Binding an exposed hydrophobic surface on a DUF2780 protein

A surface rich in leucine offers a binder plenty to bury but few directional interactions to fix its position. That was the problem at this site on a DUF2780 domain-containing protein from Alcanivoracaceae, where helices and short loops presented mostly nonpolar side chains, interrupted by a few charged and polar groups. The binder was a helical miniprotein of 63 residues.

Target sequence: MDLINQLVSTLGVSGQQAEGGTGLLMKLVKDNLSGTDFGRVLGAEPKLEGMMSQAPESGGDSLLGMAGGLLSSLGSDKLAGLTQIAGGMQKLGLDKDTLVQFIPVILQYFQKQGQGDIAGLIQKALPF

Starting binder: SIKERRVREIAREYPDDPDVNRIVRLIEAVRRRMRRFGFSPRIDRLISILLTVLEFIASLLAQ

The two are predicted to dock like this:
Amino acid sequence: MDLINQLVSTLGVSGQQAEGGTGLLMKLVKDNLSGTDFGRVLGAEPKLEGMMSQAPESGGDSLLGMAGGLLSSLGSDKLAGLTQIAGGMQKLGLDKDTLVQFIPVILQYFQKQGQGDIAGLIQKALPF
Amino acid sequence: SIKERRVREIAREYPDDPDVNRIVRLIEAVRRRMRRFGFSPRIDRLISILLTVLEFIASLLAQ
């Protein structure tokens, strides 16, 4: 059973929500890992790259961009980044509690494949 | 409202956290503008996005 099917069956989300939500989480992972470490994650599950490209883009939304800019000018690029992720989640119809539940499913997926080192990298990279 | 109550709960739980304070102040500023100019689905969506960010921050602080 692949990761998307495991998310759908475990969490009751749609395939689009599973793919897009995983893509949003992997964008956070990429931002918080070295290129070498993220390359190891993609090497273990190459479909993650496609999921990242399918994740909703929050660019072009002037109201969301204004909120992100205000947060950056108040000294928190972390808050601006989280605001962009939250915008993508709203487009997918995912709330925070549901997206956070993706994390143990993703970690267990890699652990079950004997890839606990990859699960460790992902866990280290996510702020949850 | 439910959103307003949730914002106040998190603000009381973490009254000295600078990230919490920044998001709460922004949400309050956006709500003041909505009261002045009437309901807007786009502004309500922005408030929901900002509340989601506030809940992420609260989750990080609870760790």

Every structure and binding outcome here was computed, and none came from a measurement. In the starting model, the binder's second helix lay against target Leu71 and Leu79, while its third ran from target Leu63 to the terminal Phe128. Salt bridges joined binder Asp19 to target Lys78 and binder Arg45 to target Asp61. Each design was made from the current lead, the best up to that point, and compared with it.

The first design carried F56L and scored about level with the start. Binder Phe56, on the third helix, had rested against target Met89, Lys96 and Phe128. Leucine kept the last of these and exchanged the others for target Leu82, while contacts elsewhere came and went. The aromatic ring seemed dispensable, but removing it brought no advantage, and the starting design remained the lead.

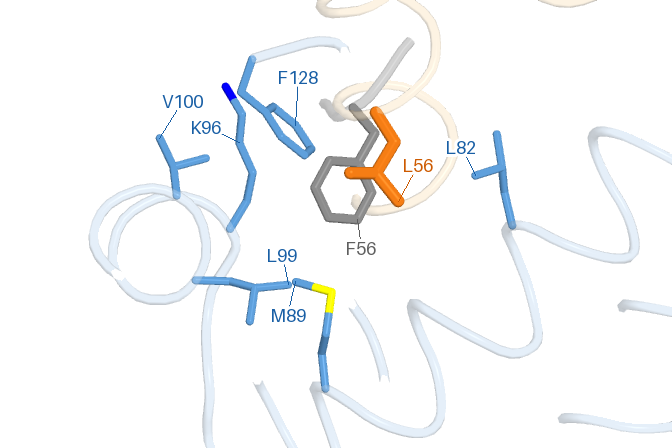
Binder F56L, with the old side chain in gray, the new one in orange and target residues, including Leu82, Met89, Lys96 and Phe128, in blue. Throughout, dashed lines are the polar contacts of just the one model drawn; some don't hold up in repeat predictions, and the text doesn't count them.

With I49Y, predicted affinity was lower, and the mutation was dropped. Binder Ile49, also on the third helix, had sat among target Leu64, Ala86, Gly87 and Gln90. Tyrosine brought a large ring and a hydroxyl to this mostly nonpolar patch, but the complex could not be modelled reliably, so there were no new contacts to explain the result.

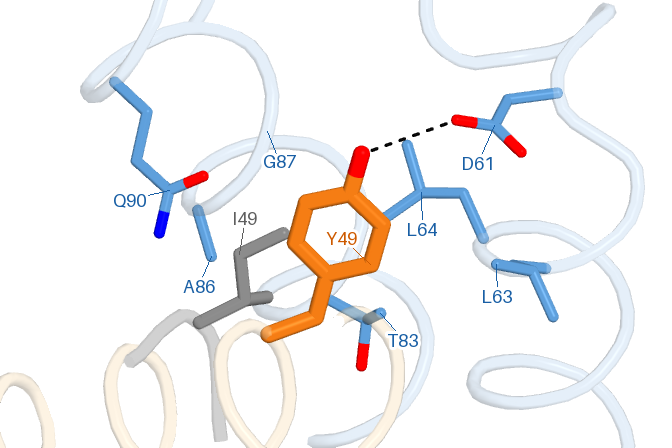
Binder I49Y beside target Leu64, Ala86, Gly87 and Gln90.

S59E left predicted affinity essentially unchanged. Near the end of the third helix, binder Ser59 had made a hydrogen bond to target Lys96. Glutamate turned this into a salt bridge and also touched target Phe128. Pairing charges near solvent often does little more than repay the cost of stripping their water, which may have been the case here. The serine stayed.

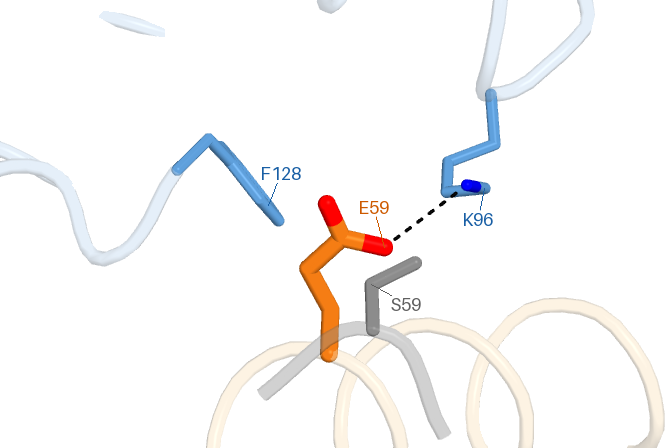
Binder S59E with target Lys96 and Phe128.

The I49F design scored much like the current lead and was not kept. Phenylalanine held the isoleucine's contacts with target Leu64, Ala86 and Gly87, and reached Gly68 in place of Gln90. Farther away, binder Asp19 gained a hydrogen bond to the backbone of target Ser76, while some packing from the second helix disappeared. Since a ring was tolerated here, tyrosine's difficulty probably lay in its hydroxyl.

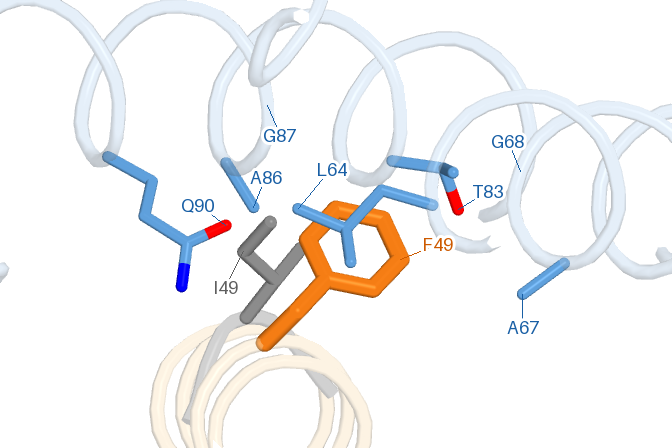
Binder I49F among target Leu64, Gly68, Ala86, Gly87 and Gln90.

S59L made no appreciable difference to predicted affinity. Leucine gave up the hydrogen bond to target Lys96 and leaned on target Phe128, with some reshuffling of contacts elsewhere. Serine, glutamate and leucine had now fared alike, suggesting that little depended on a polar link from this position. The lead was unchanged.

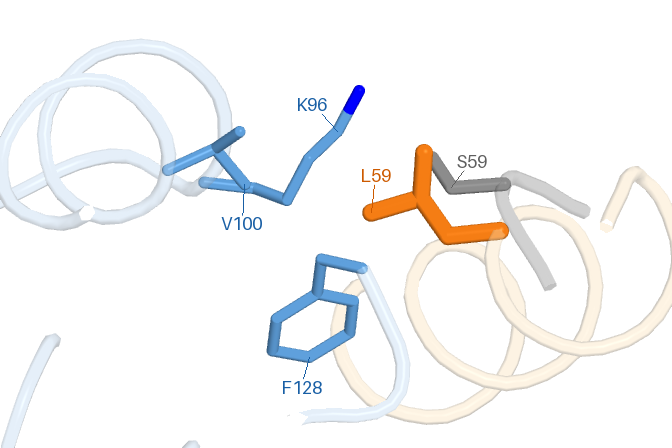
Binder S59L near target Lys96, Val100 and Phe128.

R22V scored above the starting design and became the current lead. On the binder's second helix, Arg22 had lain against target Leu79, and valine did the same, so the contacts alone did not explain the gain. Plausibly, a short nonpolar side chain covered the leucine at less cost than a long, flexible one whose charge needed to stay solvated.

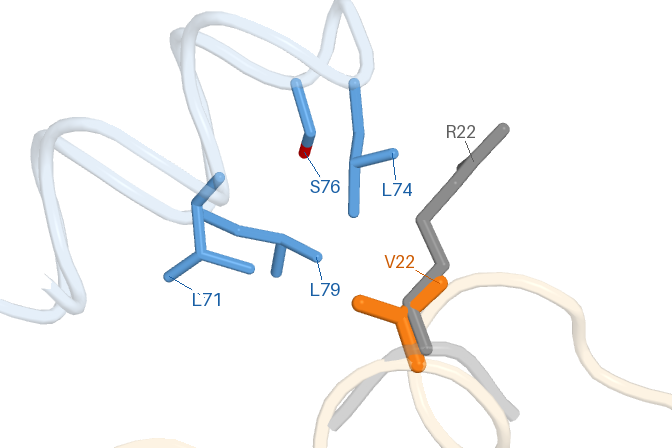
Binder R22V with target Leu71, Leu74, Ser76 and Leu79.

L46F and E55K, made together on the third helix, lowered predicted affinity. Binder Leu46 had touched target Leu63 and Leu64, and phenylalanine added Ala67. Binder Glu55 had only grazed target Lys96, whereas the new lysine lay against it. The ring may have crowded the target helix, or the neighbouring positive charges may have repelled each other. The design could not separate these effects, and neither mutation was kept.

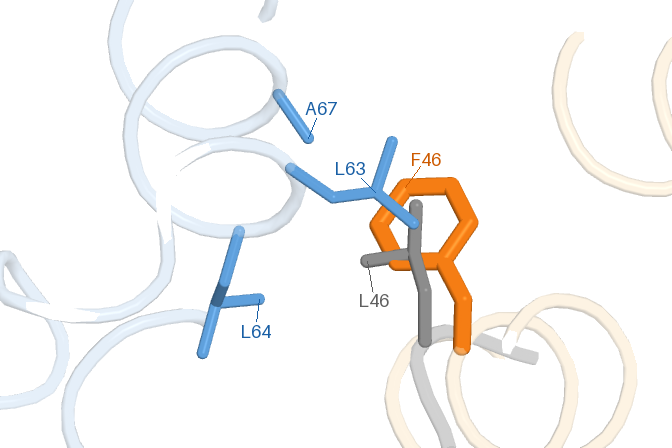
Binder L46F against target Leu63, Leu64 and Ala67.

I57Y gave a far higher predicted affinity and was carried forward. Binder Ile57, on the third helix, had contacted only target Leu79, while tyrosine spread across Lys78, Leu79 and Leu82. The whole binder shifted as well. Its Asp19 gained a hydrogen bond to target Ser76, its Val22 moved from target Leu79 to Leu74 and Ser76, and its Ile49 let go of target Ala86 and Gln90. A tyrosine ring can cover leucines and the aliphatic stem of a lysine while leaving its hydroxyl in water. That match, together with the new seating, probably accounted for the gain.

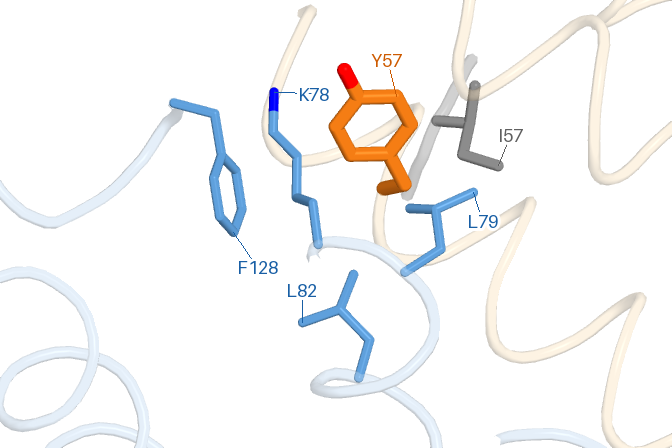
Binder I57Y with target Lys78, Leu79, Leu82 and Phe128.

Q63L, at the binder's C-terminus, scored above the current lead and replaced it. In the shifted complex, the glutamine had touched target Val100 and made a hydrogen bond to its backbone. Leucine lost that bond but settled against target Val100, Ile103 and Phe128. Covering this nonpolar cluster was apparently worth more than a hydrogen bond from the end of the chain.

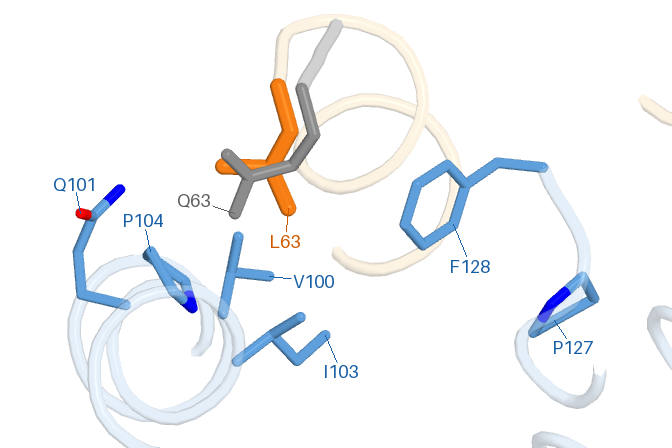
Binder Q63L beside target Val100, Ile103 and Phe128.

The design combining I23R and R42E scored far below the current lead and was discarded. Binder Ile23, on the second helix, had faced target Leu71 and Leu79, and binder Arg42, early in the third, had rested on target Leu63. No dependable arrangement emerged for the mutant. A charge forced between two leucines was one likely cause, and a glutamate in the vicinity of target Asp61 was another, but neither was tested alone.

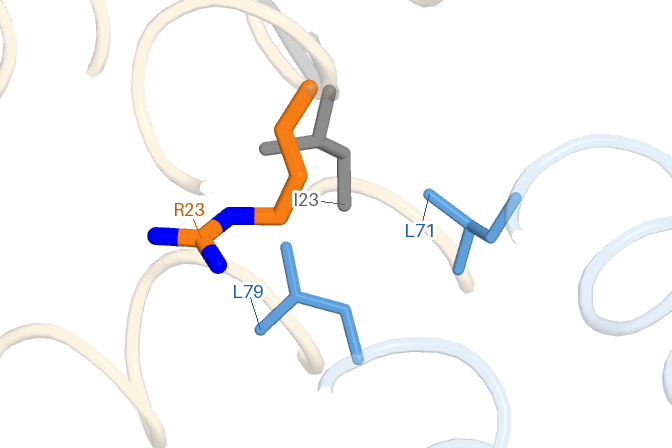
Binder I23R with target Leu71 and Leu79.

Predicted affinity held steady with V30F. Binder Val30, farther along the second helix, had made no consistent contact with the target. Phenylalanine reached target Leu70, while binder Val22 lost touch with target Ser76. The added contact may have been too peripheral to matter, or offset by that loss, and the valine was retained.

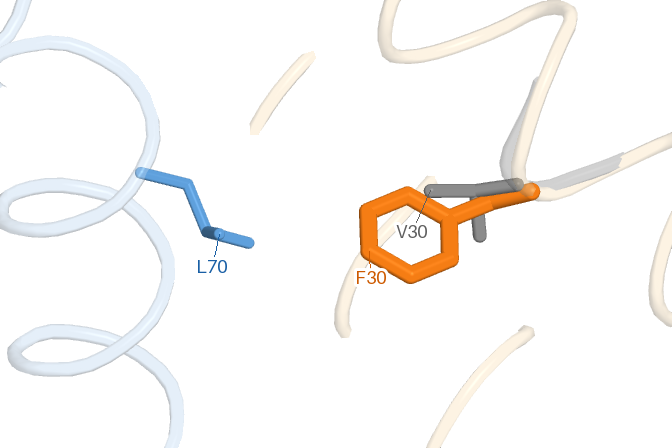
Binder V30F next to target Leu70.

L60M scored on a par with the current lead and was set aside. Binder Leu60, late in the third helix, had sat against target Pro127 and Phe128. Methionine kept both and extended to target Ile103 and Leu126. Its wider reach may have been cancelled by the cost of ordering a more flexible side chain.

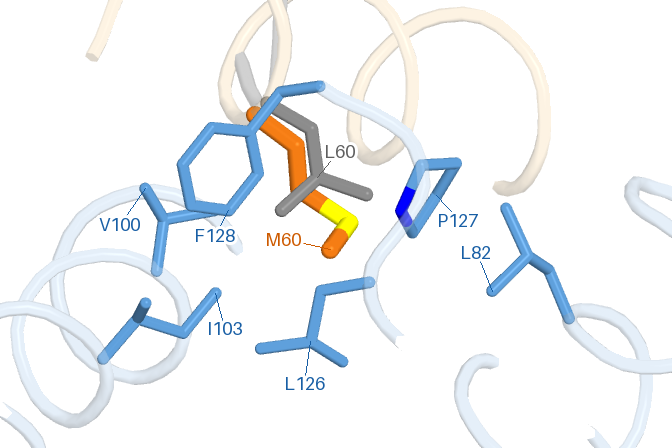
Binder L60M among target Ile103, Leu126, Pro127 and Phe128.

For V22A, predicted affinity was lower. Binder Val22 had fitted against target Leu74 and Ser76, whereas alanine only brushed Leu74. Alanine is the better helix former, so the loss pointed to missing packing. Taken with the earlier arginine, this suggested a preference for a compact nonpolar group large enough to reach the target. Valine stayed in place.

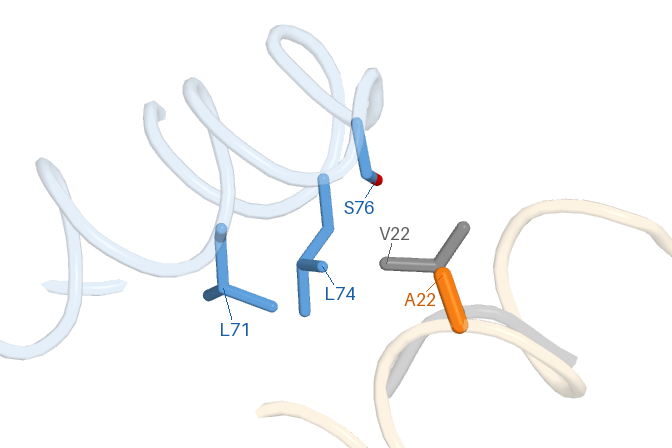
Binder V22A near target Leu71, Leu74 and Ser76.

L46Y scored far below the current lead and was rejected. In this lead, binder Leu46 touched target Ala67. Tyrosine added target Leu63 and Met66, but binder Leu50, one turn along, lost target Ala67 and Leu71, and binder Val22 lost target Ser76. The ring seemed to prop the helices apart, gaining contacts at other residues' expense. The earlier design containing L46F fitted this reading, although its second mutation left room for doubt.

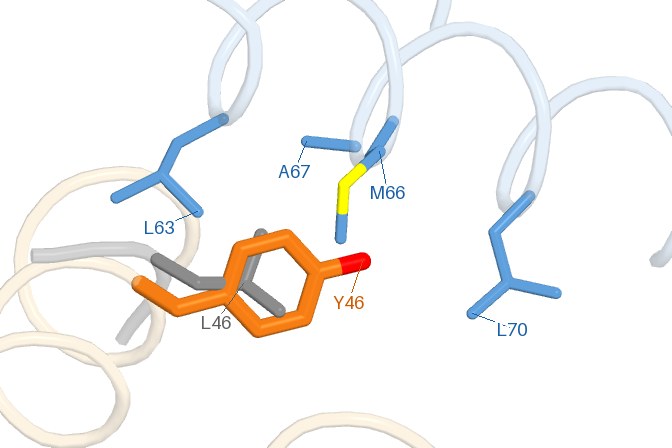
Binder L46Y with target Leu63, Met66, Ala67 and Leu70.

Pairing R45A with L60F made predicted affinity far lower, so neither went forward. Alanine removed the salt bridge from binder Arg45 to target Asp61 and scarcely reached target Leu63, on which the arginine had rested. At binder position 60, phenylalanine kept target Phe128 but traded Pro127 for Val100 and Ile103. Binder Tyr57 also gained target Phe128, and binder Thr52 lost target Ala86. Losing the salt bridge was an appealing explanation, but the larger ring could equally have disturbed the other end of the helix.

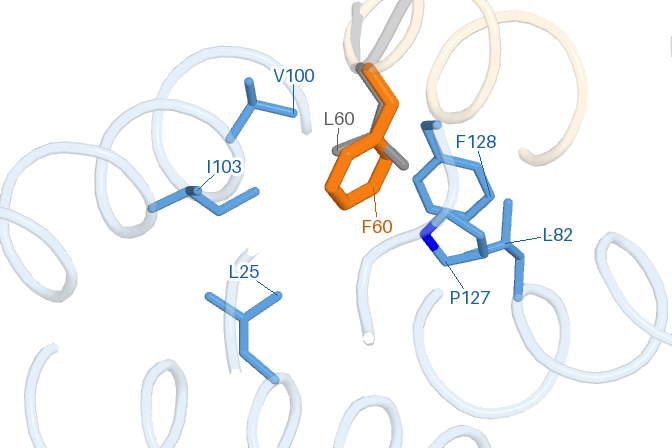
Binder L60F among target Val100, Ile103, Pro127 and Phe128.

I23G together with F56L scored above the current lead, and both were carried forward. Glycine left only glancing contact with target Leu71 and Leu79, which binder Ile23 had covered. Binder Phe56 had by now been touching target Leu82, Ile85, Met89, Lys96, Leu99 and Val100, and leucine kept just Leu82 and Ile85. Meanwhile binder Leu60 gained target Leu82, and binder Asp19 moved its packing from target Leu79 to Ser76. These thinner contacts did not explain the improvement, though smaller side chains may have let the helices settle more comfortably. F56L had been neutral alone, but that was before the binder shifted, so neither mutation could be given the credit.

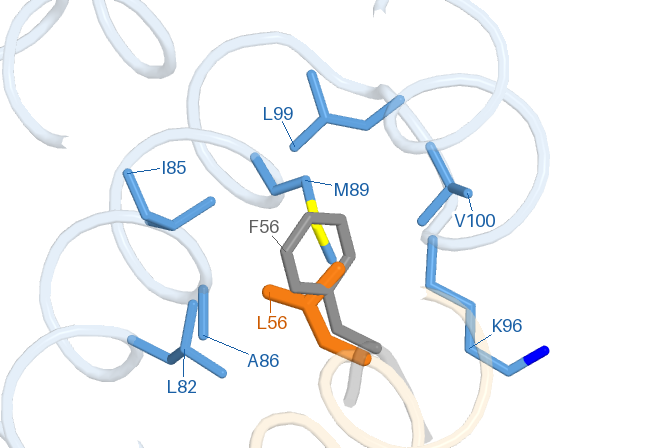
Binder F56L with target Leu82, Ile85, Met89, Lys96, Leu99 and Val100.

L56I produced about the same predicted affinity and was not adopted. Binder Leu56 had contacted target Leu82 and Ile85, while isoleucine kept Leu82 and exchanged Ile85 for Ala86 and Met89. One set of nonpolar neighbours appeared to serve as well as the other.

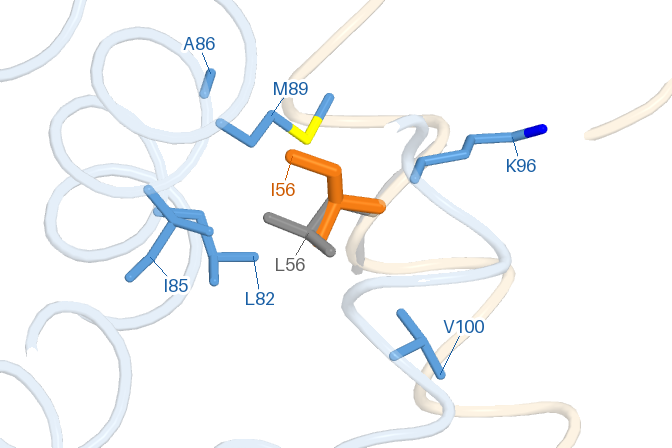
Binder L56I beside target Leu82, Ile85, Ala86 and Met89.

The best design overall therefore carried R22V, I23G, F56L, I57Y and Q63L. It scored far above the start, and its interface was predicted with confidence.

Final binder: SIKERRVREIAREYPDDPDVNVGVRLIEAVRRRMRRFGFSPRIDRLISILLTVLELYASLLAL

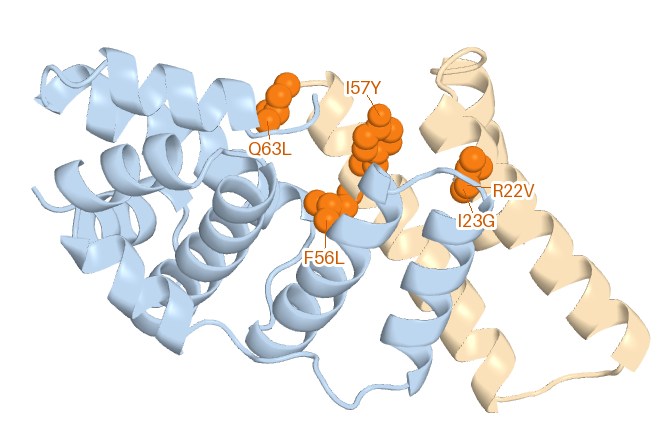
The whole final complex, with the target in pale blue, the binder in pale orange and the side chains that differ from the start as orange spheres.

The predictions favored a binder that covered this target's nonpolar surface with side chains of carefully matched size. The strongest single gain came from tyrosine at binder position 57, lying across target Lys78, Leu79 and Leu82. They also favored a compact valine at binder position 22, against target Leu74 and Ser76, and a leucine at binder position 63, against target Val100 and Ile103. Binder Leu26, Leu46, Ile49, Leu50, Val53 and Leu60 supplied much of the remaining packing. The salt bridges from binder Asp19 to target Lys78 and from binder Arg45 to target Asp61 were present in the best model, though neither was tested in isolation.

Binder position 56 accepted several hydrophobic shapes, position 59 took polar, charged or nonpolar residues, and glycine at 23 was favored alongside leucine at 56. Extra reach from phenylalanine at 30 or methionine at 60 brought no evident benefit. The predictions argued against tyrosine at binder positions 46 and 49, and against trimming position 22 to alanine. With less certainty, because the mutations came in pairs, they also disfavored arginine at 23 with glutamate at 42, phenylalanine at 46 with lysine at 55, and alanine at 45 with phenylalanine at 60.